# Reading an Interface: A Nanobody Against a DUF504 Domain Protein

The target is a DUF504 domain-containing protein from a Candidatus Woesearchaeota archaeon. The binder is a nanobody, numbered sequentially along the chain shown.

Target sequence: MIFIKDYLNKIRWDDRMKPEEYTLTYLDRNKEEKEVPYLEIKEIGDDYIRVEKDKNKGFVEIPMHRIRKIKKSGFIVWQRYGTKEI

Starting nanobody: QVQLVESGGGLVQAGGSLRLACIASGRIDSKYYMAWFRQAPGKEREFVAAIGLRYGFTYYGESVKGRFTISRDNAKNTVYLQMNRLKPEDTAVYFCAATKYLPSGPSSASDYDFWGQGTQVTVSS

Backbone model:
Amino acid sequence: MIFIKDYLNKIRWDDRMKPEEYTLTYLDRNKEEKEVPYLEIKEIGDDYIRVEKDKNKGFVEIPMHRIRKIKKSGFIVWQRYGTKEI
Amino acid sequence: QVQLVESGGGLVQAGGSLRLACIASGRIDSKYYMAWFRQAPGKEREFVAAIGLRYGFTYYGESVKGRFTISRDNAKNTVYLQMNRLKPEDTAVYFCAATKYLPSGPSSASDYDFWGQGTQVTVSS
Repeated sequence: MIFIKDYLNKIRWDDRMKPEEYTLTYLDRNKEEKEVPYLEIKEIGDDYIRVEKDKNKGFVEIPMHRIRKIKKSGFIVWQRYGTKEI
Repeated sequence: QVQLVESGGGLVQAGGSLRLACIASGRIDSKYYMAWFRQAPGKEREFVAAIGLRYGFTYYGESVKGRFTISRDNAKNTVYLQMNRLKPEDTAVYFCAATKYLPSGPSSASDYDFWGQGTQVTVSS
């Protein structure tokens, strides 16, 4: 199983992958699933990502552990090991 | 079939700034990745920063994160490295590199196919 940070970086640096085809699913602070396009990620840190919130504000910081799934064109290509649905 | 020419190196006092440029020519397009590496005398070559030309994604080495900024101007086939708050430890020859494929991620020098001849940066204390 590949770690989430490595997968996110692979999307950026592997020329066979098209970043615009990817979305991420994460849990917000209310434990609701939110979906964000991969291209809205402005920074991949050690244990977080920063996503552009809007043009008038800075960024939303999302901890890596809250990222649940990565989809390519709607199909799950990565998800957290040991989720309750598995 | 890709030629890279660096410029902008020189002598600067600690705390100062320099801006390096790497002009690419030949068969280069937006599918390329470009990077800066540096090497000080008696030390191993060190990854500095990389940028993908198509989407503008960047990646930084830990020793320069927050002080250096890599950017691109695709119309001019040029990549820049803005170096702020320079330290004597930043003294090195800075090399520009390019490739179409990064199987080990952006920080592995062996994955880069094309290299410039380098530009000297010297930071005095």

## The site

Every structure and ranking here is computed; no experiment stands behind any of them.

The site combines helical target residues (Arg12, Trp13, Pro19, Glu20, Tyr38, Leu39) with loop residues (Asp14, Asp15, Arg16, Ile41). It offers an exposed tryptophan, a greasy patch and charges of both signs.

In the starting model, the binder's Phe57 (CDR2) lies across target Arg12, Trp13, Pro19, Tyr38 and Leu39. Binder Tyr55 (CDR2) reaches target Pro19 and Glu20. Around target Trp13 gather binder Tyr33 (CDR1), Ala50 and Tyr59 (CDR2), and Leu102 and Pro106 (CDR3). Binder Tyr101 (CDR3) meets target Asp15 and Arg16.

For each candidate, guess before reading the answer.

## Candidate 1: tyrosine 33 to histidine, proline 106 to glycine

Q: Binder Tyr33 packs against target Trp13 and Asp15 and hydrogen-bonds to their backbone; Pro106 packs on Trp13. What happens when both change?

A: The pair is predicted to be deleterious, so the start remains the best design so far. The model settles on no reliable pose, so new contacts cannot be read. Glycine has no side chain to cover tryptophan, which may contribute, but the two edits are not separated.

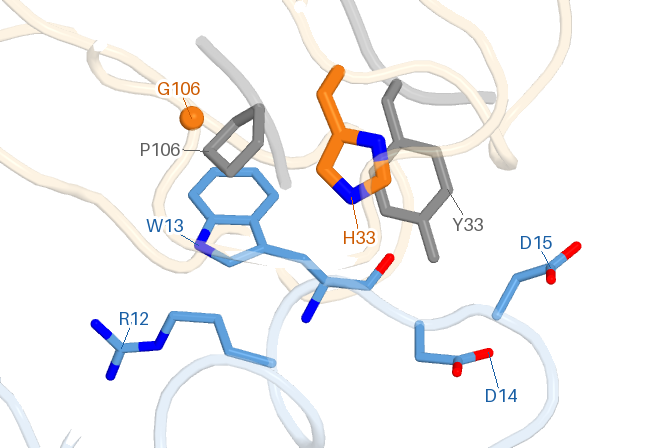
Tyrosine 33 to histidine and proline 106 to glycine, with old side chains gray, new ones orange, and target Arg12, Trp13, Asp14 and Asp15 blue. The close-ups each come from a single predicted structure, whose polar contacts are dashed; only those that persist from model to model count as bonds in the text.

## Candidate 2: tyrosine 59 to alanine, leucine 102 to methionine, proline 103 to threonine

Q: Binder Tyr59 and Leu102 both pack on target Trp13, while Pro103 has no lasting contact. How does the triple edit fare?

A: It outperforms the start in silico and becomes the best design so far. Ala59 and Met102 still pack on Trp13, Met102's backbone gains a hydrogen bond to target Asp15, and Thr103 grazes Asp15. The new hydrogen bond may help; credit among the three edits stays open.

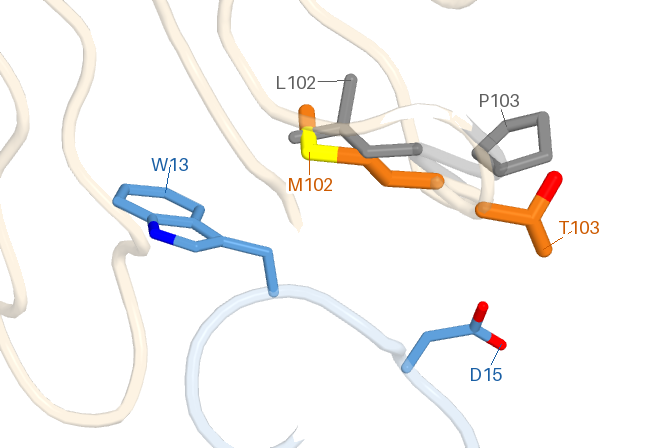
Leucine 102 to methionine and proline 103 to threonine, beside target Trp13 and Asp15.

## Candidate 3: tyrosine 55 to methionine, methionine 102 to threonine, proline 106 to arginine

Q: Binder Tyr55 packs on target Pro19 and Glu20 and hydrogen-bonds to Glu20. Met102 and Pro106 cover Trp13. Can all three be replaced?

A: By the score this is far inferior, and candidate 2 stands. No trustworthy pose emerges. Threonine is smaller and more polar than methionine, so weaker cover over tryptophan is plausible, though the blame cannot be divided.

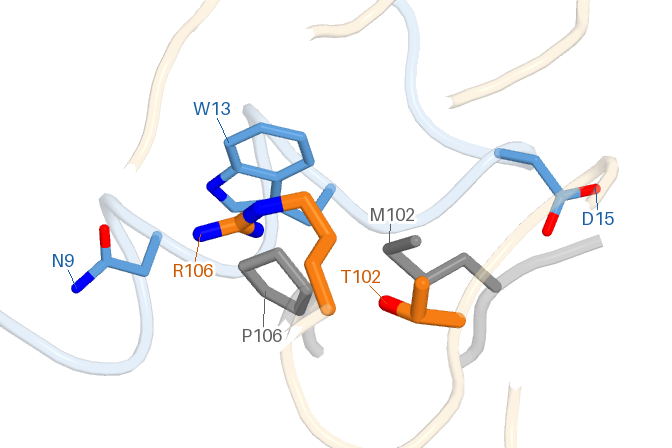
Methionine 102 to threonine and proline 106 to arginine, laid onto the earlier design's pose, with target Asn9, Trp13 and Asp15.

## Candidate 4: glycine 52 to leucine, phenylalanine 57 to tryptophan

Q: Binder Gly52 only brushes target Trp13; Phe57 spans Arg12, Trp13, Pro19, Tyr38 and Leu39. What does extra bulk at both CDR2 positions do?

A: It is predicted to be beneficial, and both edits carry forward. Leu52 lightly touches Arg12 and Trp13. Trp57 keeps Arg12, Pro19, Tyr38 and Leu39 but gives up Trp13. Larger nonpolar surface probably suits this patch; the pair does not show which edit matters more.

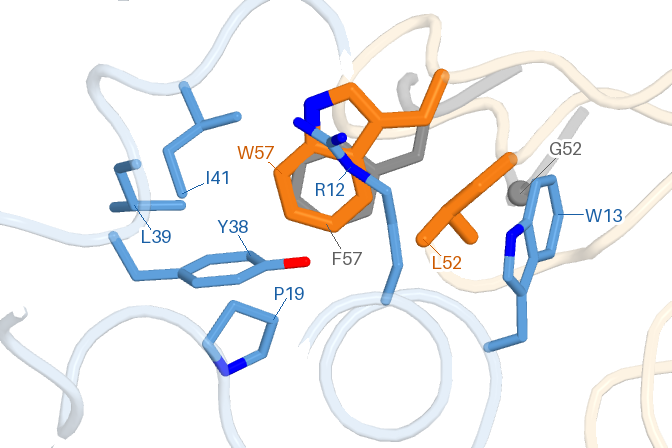
Phenylalanine 57 to tryptophan and glycine 52 to leucine, with target Arg12, Trp13, Pro19, Tyr38, Leu39 and Ile41.

## Candidate 5: tyrosine 33 to histidine, isoleucine 51 to arginine, proline 106 to isoleucine

Q: Binder Tyr33 packs on target Trp13 and Asp15 and bonds to Asp15's backbone. Ile51 (CDR2) skims Trp13, and Pro106 packs there. Does this trio improve matters?

A: It underperforms in silico, leaving candidate 4 in place. His33 hydrogen-bonds to Asp15 but loses Trp13; Arg51 finds no lasting partner; Ile106 still packs on Trp13. Leu52 gains a Trp13 contact while Ala50 loses one. Reduced cover from position 33 is one possible reason among three edits.

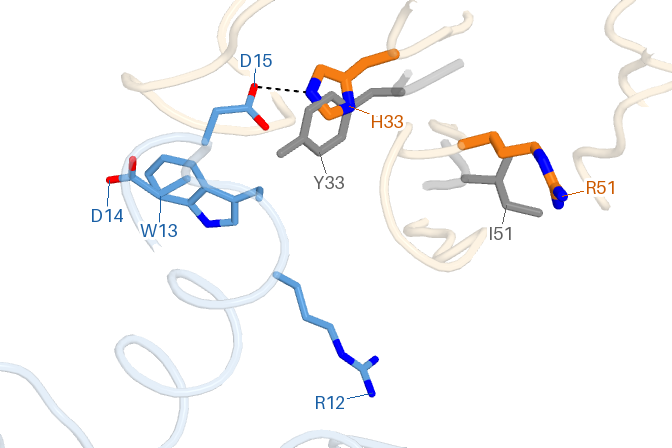
Tyrosine 33 to histidine and isoleucine 51 to arginine, near target Arg12, Trp13, Asp14 and Asp15.

## Candidate 6: tyrosine 33 to valine

Q: The same binder tyrosine, with its Trp13 and Asp15 contacts and backbone hydrogen bond, now becomes a small nonpolar residue. Gain or loss?

A: The single edit is superior by the score and becomes the best design so far. Val33 packs on target Trp13 alone, and Leu52 now packs there too. Tyr101's packing on Asp15 fades. A compact nonpolar side chain may leave room for Leu52, enough to offset the lost hydrogen bond.

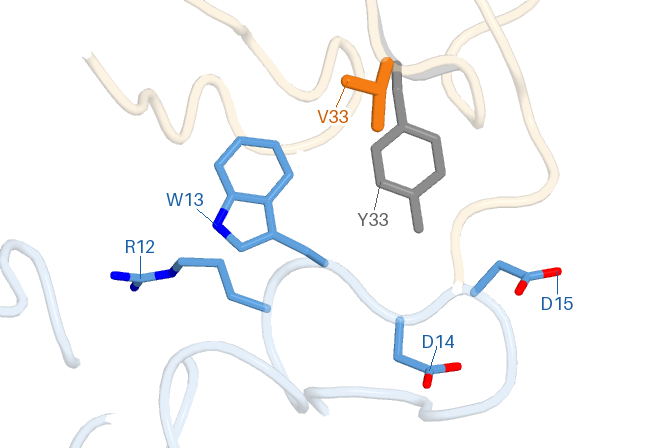
Tyrosine 33 to valine, with target Arg12, Trp13, Asp14 and Asp15.

## Candidate 7: leucine 52 to phenylalanine

Q: Binder Leu52 packs on target Trp13. Would an aromatic ring do better?

A: The ring is predicted to be strongly deleterious, and valine 33's design stays best. Phe52 touches Arg12, Trp13 and Asp15, and binder Arg54 forms a salt bridge with Asp15. However, the pose shifts: Tyr55 loses Glu20 and Leu39, and Trp57 loses Tyr38. Phenylalanine is probably too bulky here.

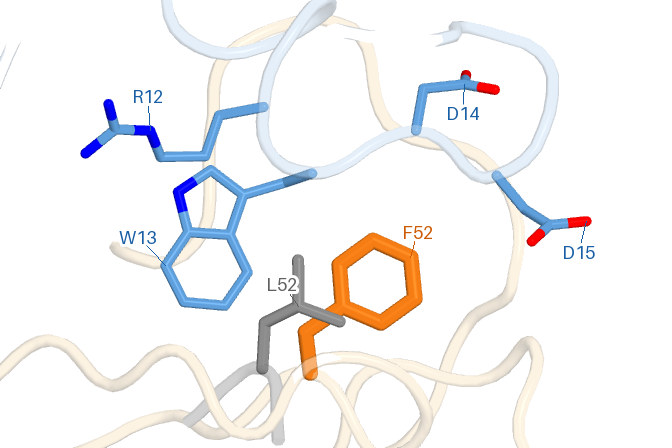
Leucine 52 to phenylalanine, with target Arg12, Trp13, Asp14 and Asp15.

## Candidate 8: threonine 103 to leucine

Q: Binder Thr103 now packs on target Arg16. What if it becomes greasier?

A: Far inferior by the score, so nothing changes in the best design so far. Leu103 merely grazes Arg16. A nonpolar side chain may be a poor match for this charged neighborhood.

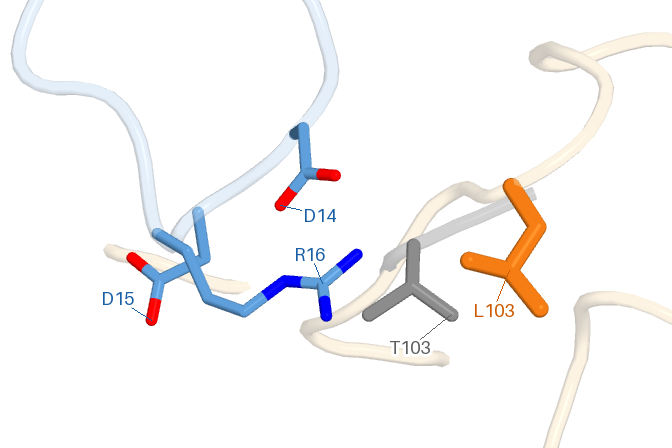
Threonine 103 to leucine, beside target Asp14, Asp15 and Arg16.

## Candidate 9: lysine 100 to histidine, threonine 103 to glutamine

Q: Binder Lys100 (CDR3) lightly touches target Asp15, and Thr103 packs on Arg16. Does a longer polar residue at 103, with histidine at 100, help?

A: The pair underperforms in silico and is dropped. Both contacts persist in kind, so they do not explain the result, and neither edit can be singled out.

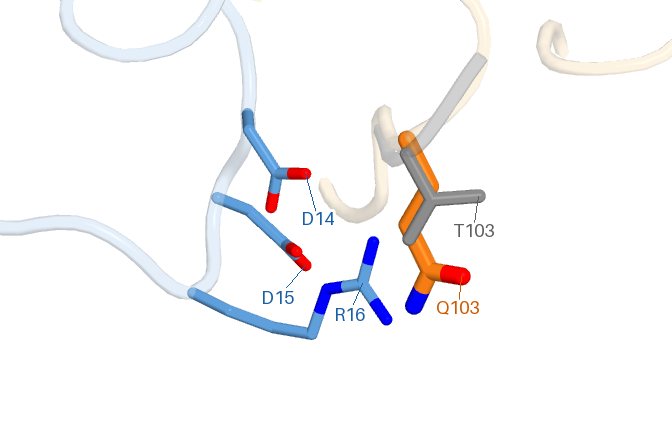
Threonine 103 to glutamine, with target Asp14, Asp15 and Arg16.

## Candidate 10: isoleucine 51 to leucine, tyrosine 55 to arginine

Q: Binder Tyr55 hydrogen-bonds to target Glu20 and packs on Leu39; Ile51 skims Trp13. Could a positive charge facing Glu20 be stronger?

A: The prediction is heavily deleterious, and the best design so far holds. Arg55 does form a salt bridge with Glu20 and packs on Pro19. Yet the pose moves, costing Trp57 its Tyr38 contact and Thr103 its Arg16 contact. The salt bridge apparently does not repay those losses, although Leu51 may share responsibility.

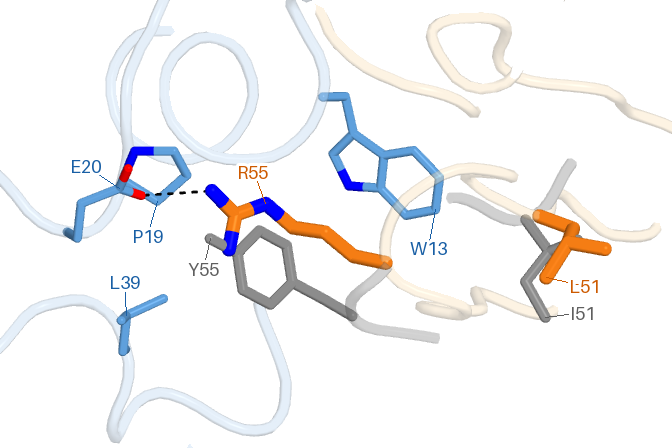
Tyrosine 55 to arginine and isoleucine 51 to leucine, with target Trp13, Pro19, Glu20 and Leu39.

## Candidate 11: alanine 59 to phenylalanine

Q: Binder Ala59 packs on target Trp13. Does a large ring there add cover?

A: It is far inferior by the score and is not kept. Phe59 still packs on Trp13, but Val33 no longer does. The larger side chain may crowd its neighbor out.

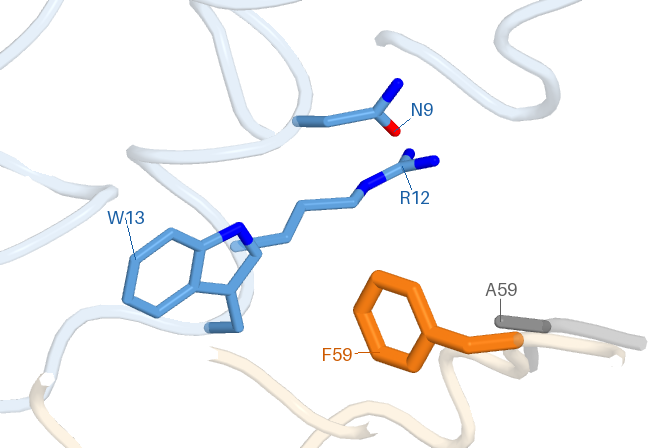
Alanine 59 to phenylalanine, with target Asn9, Arg12 and Trp13.

## Candidate 12: alanine 50 to isoleucine, tryptophan 57 to tyrosine, proline 106 to methionine

Q: Binder Ala50 brushes target Trp13, Pro106 packs on it, and Trp57 covers Arg12, Pro19, Tyr38 and Leu39. What does this triple edit do?

A: It underperforms by a wide margin in silico, and the design with Val33 remains best. The pose is unreliable, so the contacts offer no explanation and the three effects stay tangled.

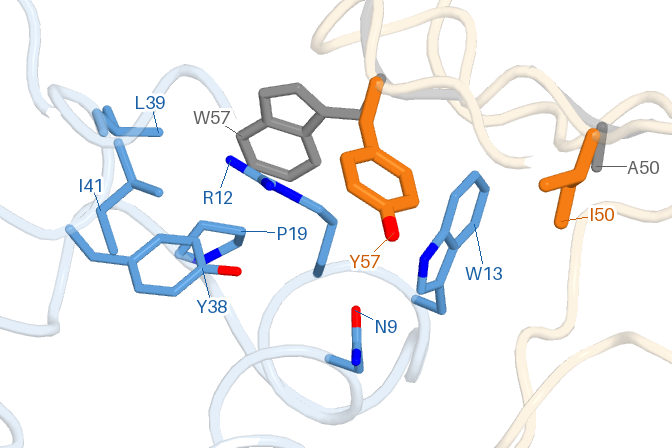
Tryptophan 57 to tyrosine and alanine 50 to isoleucine, laid onto the earlier design's pose, with target Asn9, Arg12, Trp13, Pro19, Tyr38, Leu39 and Ile41.

## Candidate 13: tryptophan 57 to phenylalanine

Q: Binder Trp57 touches target Arg12, Pro19, Tyr38 and Leu39. Does the original phenylalanine work as well in this newer background?

A: No: it is predicted to be deleterious. Phe57 keeps those contacts and even adds Trp13, while Thr103 loses Arg16. Tryptophan's larger aromatic surface may matter more than the number of residues touched.

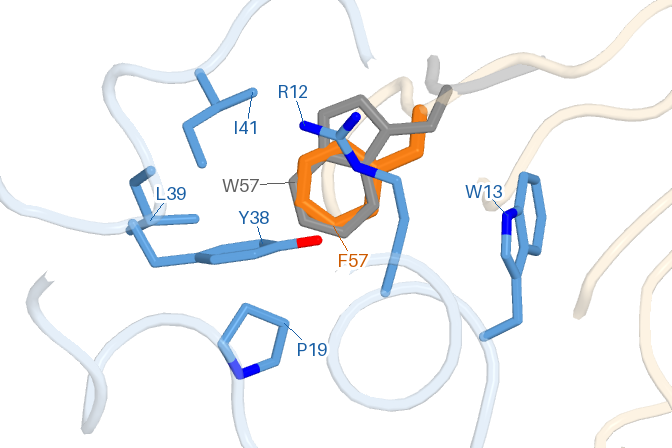
Tryptophan 57 to phenylalanine, with target Arg12, Trp13, Pro19, Tyr38, Leu39 and Ile41.

## Candidate 14: tyrosine 55 to phenylalanine

Q: This edit removes only the hydroxyl from binder Tyr55, which bonds to target Glu20 and packs on Leu39. Is the hydroxyl essential?

A: The edit is predicted to be neutral, and tyrosine is retained. Phe55 packs on Pro19 and Leu39, binder Arg54 picks up a salt bridge with Glu20, and Thr103 loses Arg16. The retained ring may account for the tolerance.

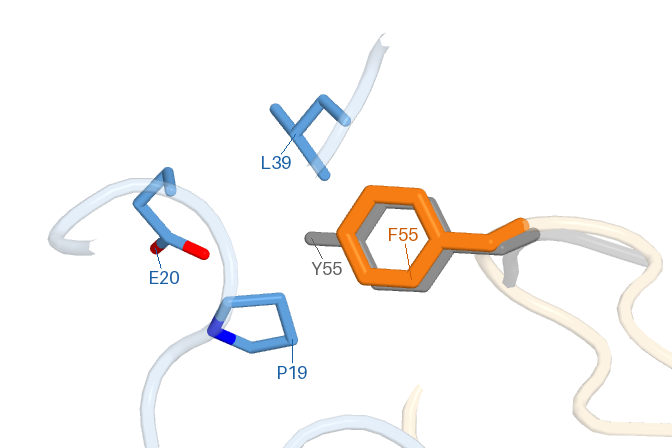
Tyrosine 55 to phenylalanine, with target Pro19, Glu20 and Leu39.

## Candidate 15: tyrosine 55 to leucine

Q: If the hydroxyl can go, can the ring go too?

A: Here the score falls far below the best design so far, which is unchanged. Leu55 has no lasting target contact, the pose shifts, and Trp57 loses Tyr38. An aromatic ring seems to be what this position needs.

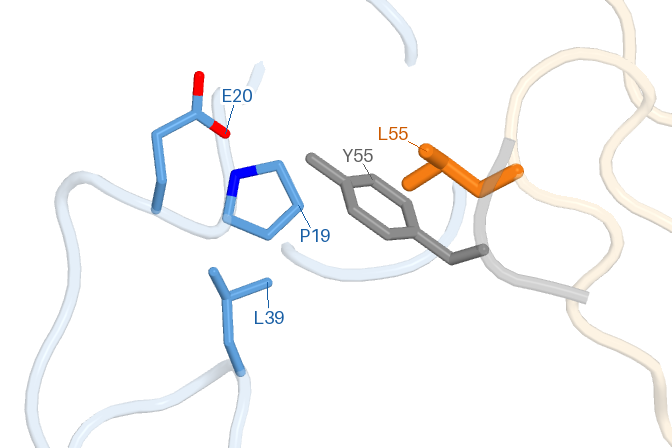
Tyrosine 55 to leucine, with target Pro19, Glu20 and Leu39.

## Candidate 16: threonine 103 to glutamate

Q: Binder Thr103 packs on target Arg16. Would a negative charge exploit that arginine?

A: The edit is far inferior in silico and goes no further. Glu103 does form salt bridges with target Lys10 and Arg16, but it also sits near Asp14, a like charge. That repulsion may contribute; the contacts alone do not settle it.

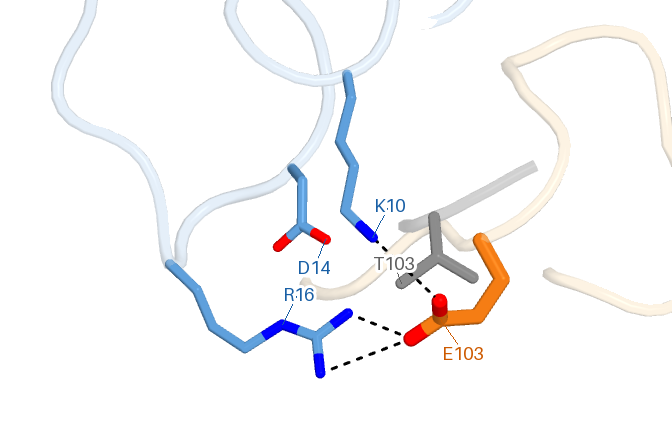
Threonine 103 to glutamate, with the old binder laid onto the new pose and target Lys10, Asp14 and Arg16.

## Candidate 17: tyrosine 101 to proline

Q: Binder Tyr101 now only brushes target Asp15. Is it free to change?

A: Apparently not: proline is predicted to be strongly deleterious. Pro101 brushes Asp15 just as lightly, but neighboring Thr103 loses Arg16. Proline's rigidity may disturb the loop.

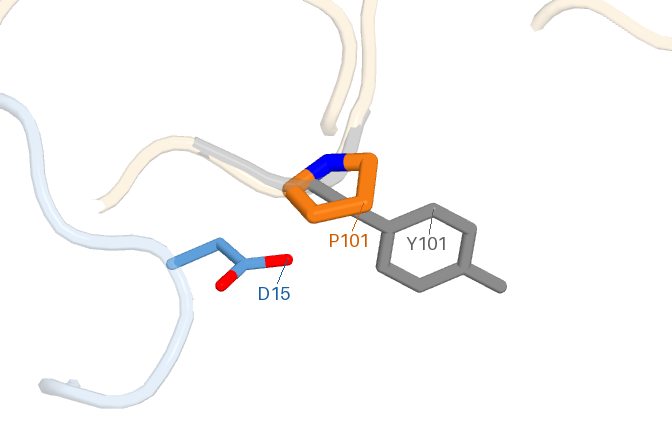
Tyrosine 101 to proline, with target Asp15.

## Candidate 18: tyrosine 55 to phenylalanine, methionine 102 to phenylalanine

Q: Binder Met102 packs on target Trp13 and shares a backbone hydrogen bond with Asp15; Tyr55 bonds to Glu20 and packs on Leu39. Can both become phenylalanine?

A: The pair is inferior by the score, so both originals stay. Phe102 packs on Trp13 and Asp15 and keeps the backbone bond; Phe55 packs on Pro19 and Leu39. Since phenylalanine 55 alone is neutral, suspicion falls on position 102, but the contacts show no clear fault.

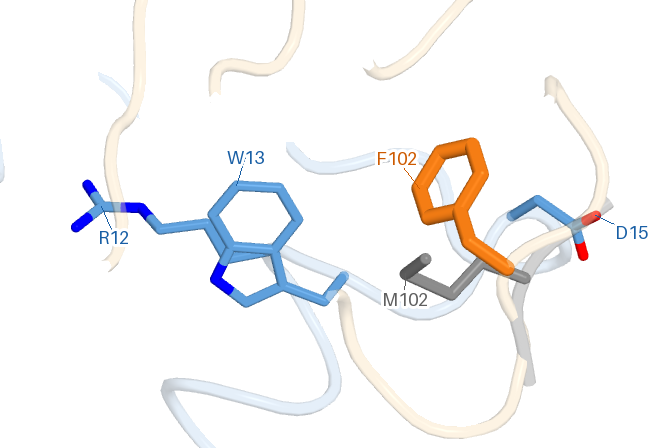
Methionine 102 to phenylalanine, with target Arg12, Trp13 and Asp15.

## Candidate 19: threonine 58 to aspartate, threonine 103 to leucine

Q: Binder Thr58 (CDR2) skims target Trp13, and Thr103 packs on Arg16. What does changing both do?

A: It is predicted to be far worse than the best design so far, with no dependable pose. Leucine 103 alone already does badly, so aspartate 58's own effect remains unknown.

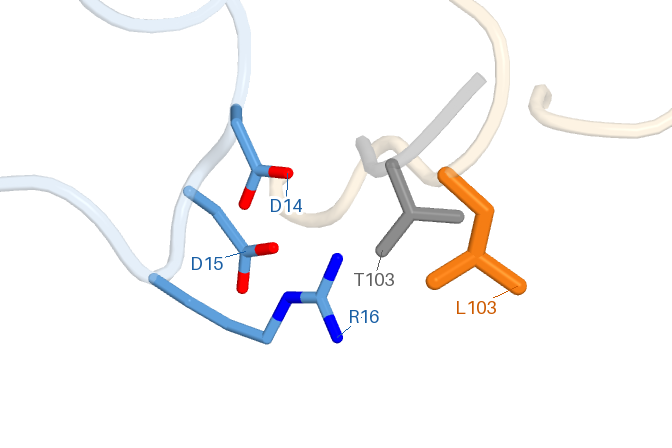
Threonine 103 to leucine, laid onto the earlier design's pose, with target Asp14, Asp15 and Arg16.

## The overall best

Candidate 6 finishes as the best design, far superior to the start by the score, with a moderately confident predicted interface. It combines valine 33, leucine 52, tryptophan 57, alanine 59, methionine 102 and threonine 103.

Final nanobody: QVQLVESGGGLVQAGGSLRLACIASGRIDSKYVMAWFRQAPGKEREFVAAILLRYGWTAYGESVKGRFTISRDNAKNTVYLQMNRLKPEDTAVYFCAATKYMTSGPSSASDYDFWGQGTQVTVSS

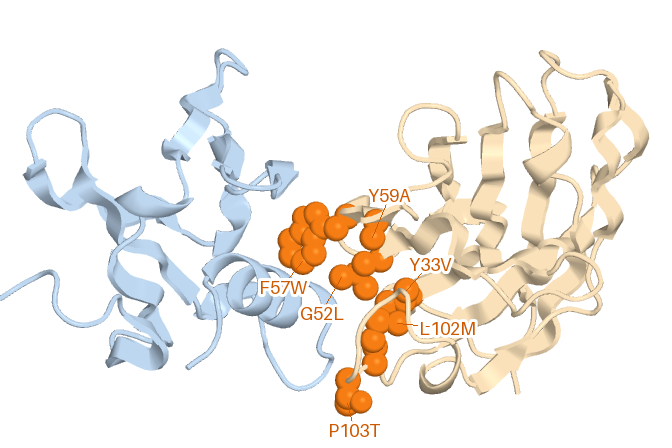
The whole final complex, target pale blue and binder pale orange, with side chains that differ from the start as orange spheres.

## What this target wants from a binder

The predictions favor close nonpolar cover over target Trp13, built from modest side chains: valine at binder position 33, leucine at 52, alanine at 59 and methionine at 102. Phenylalanine does badly at 52 and 59, and probably at 102.

Large rings belong beside that cluster. Position 57 favors tryptophan over phenylalanine against target Arg12, Pro19, Tyr38 and Leu39. Position 55 needs an aromatic ring near Pro19, Glu20 and Leu39; its hydroxyl is optional, and leucine fails.

At 103, threonine is favored near target Arg16. Leucine and glutamate are strongly disfavored, so a new salt bridge is no guarantee of a better prediction. Tyrosine 101 should not become proline.

Proline 106 is best kept, with some doubt: every replacement loses, but always alongside other edits. The same caution covers positions 50, 51, 58 and 100, never tested alone.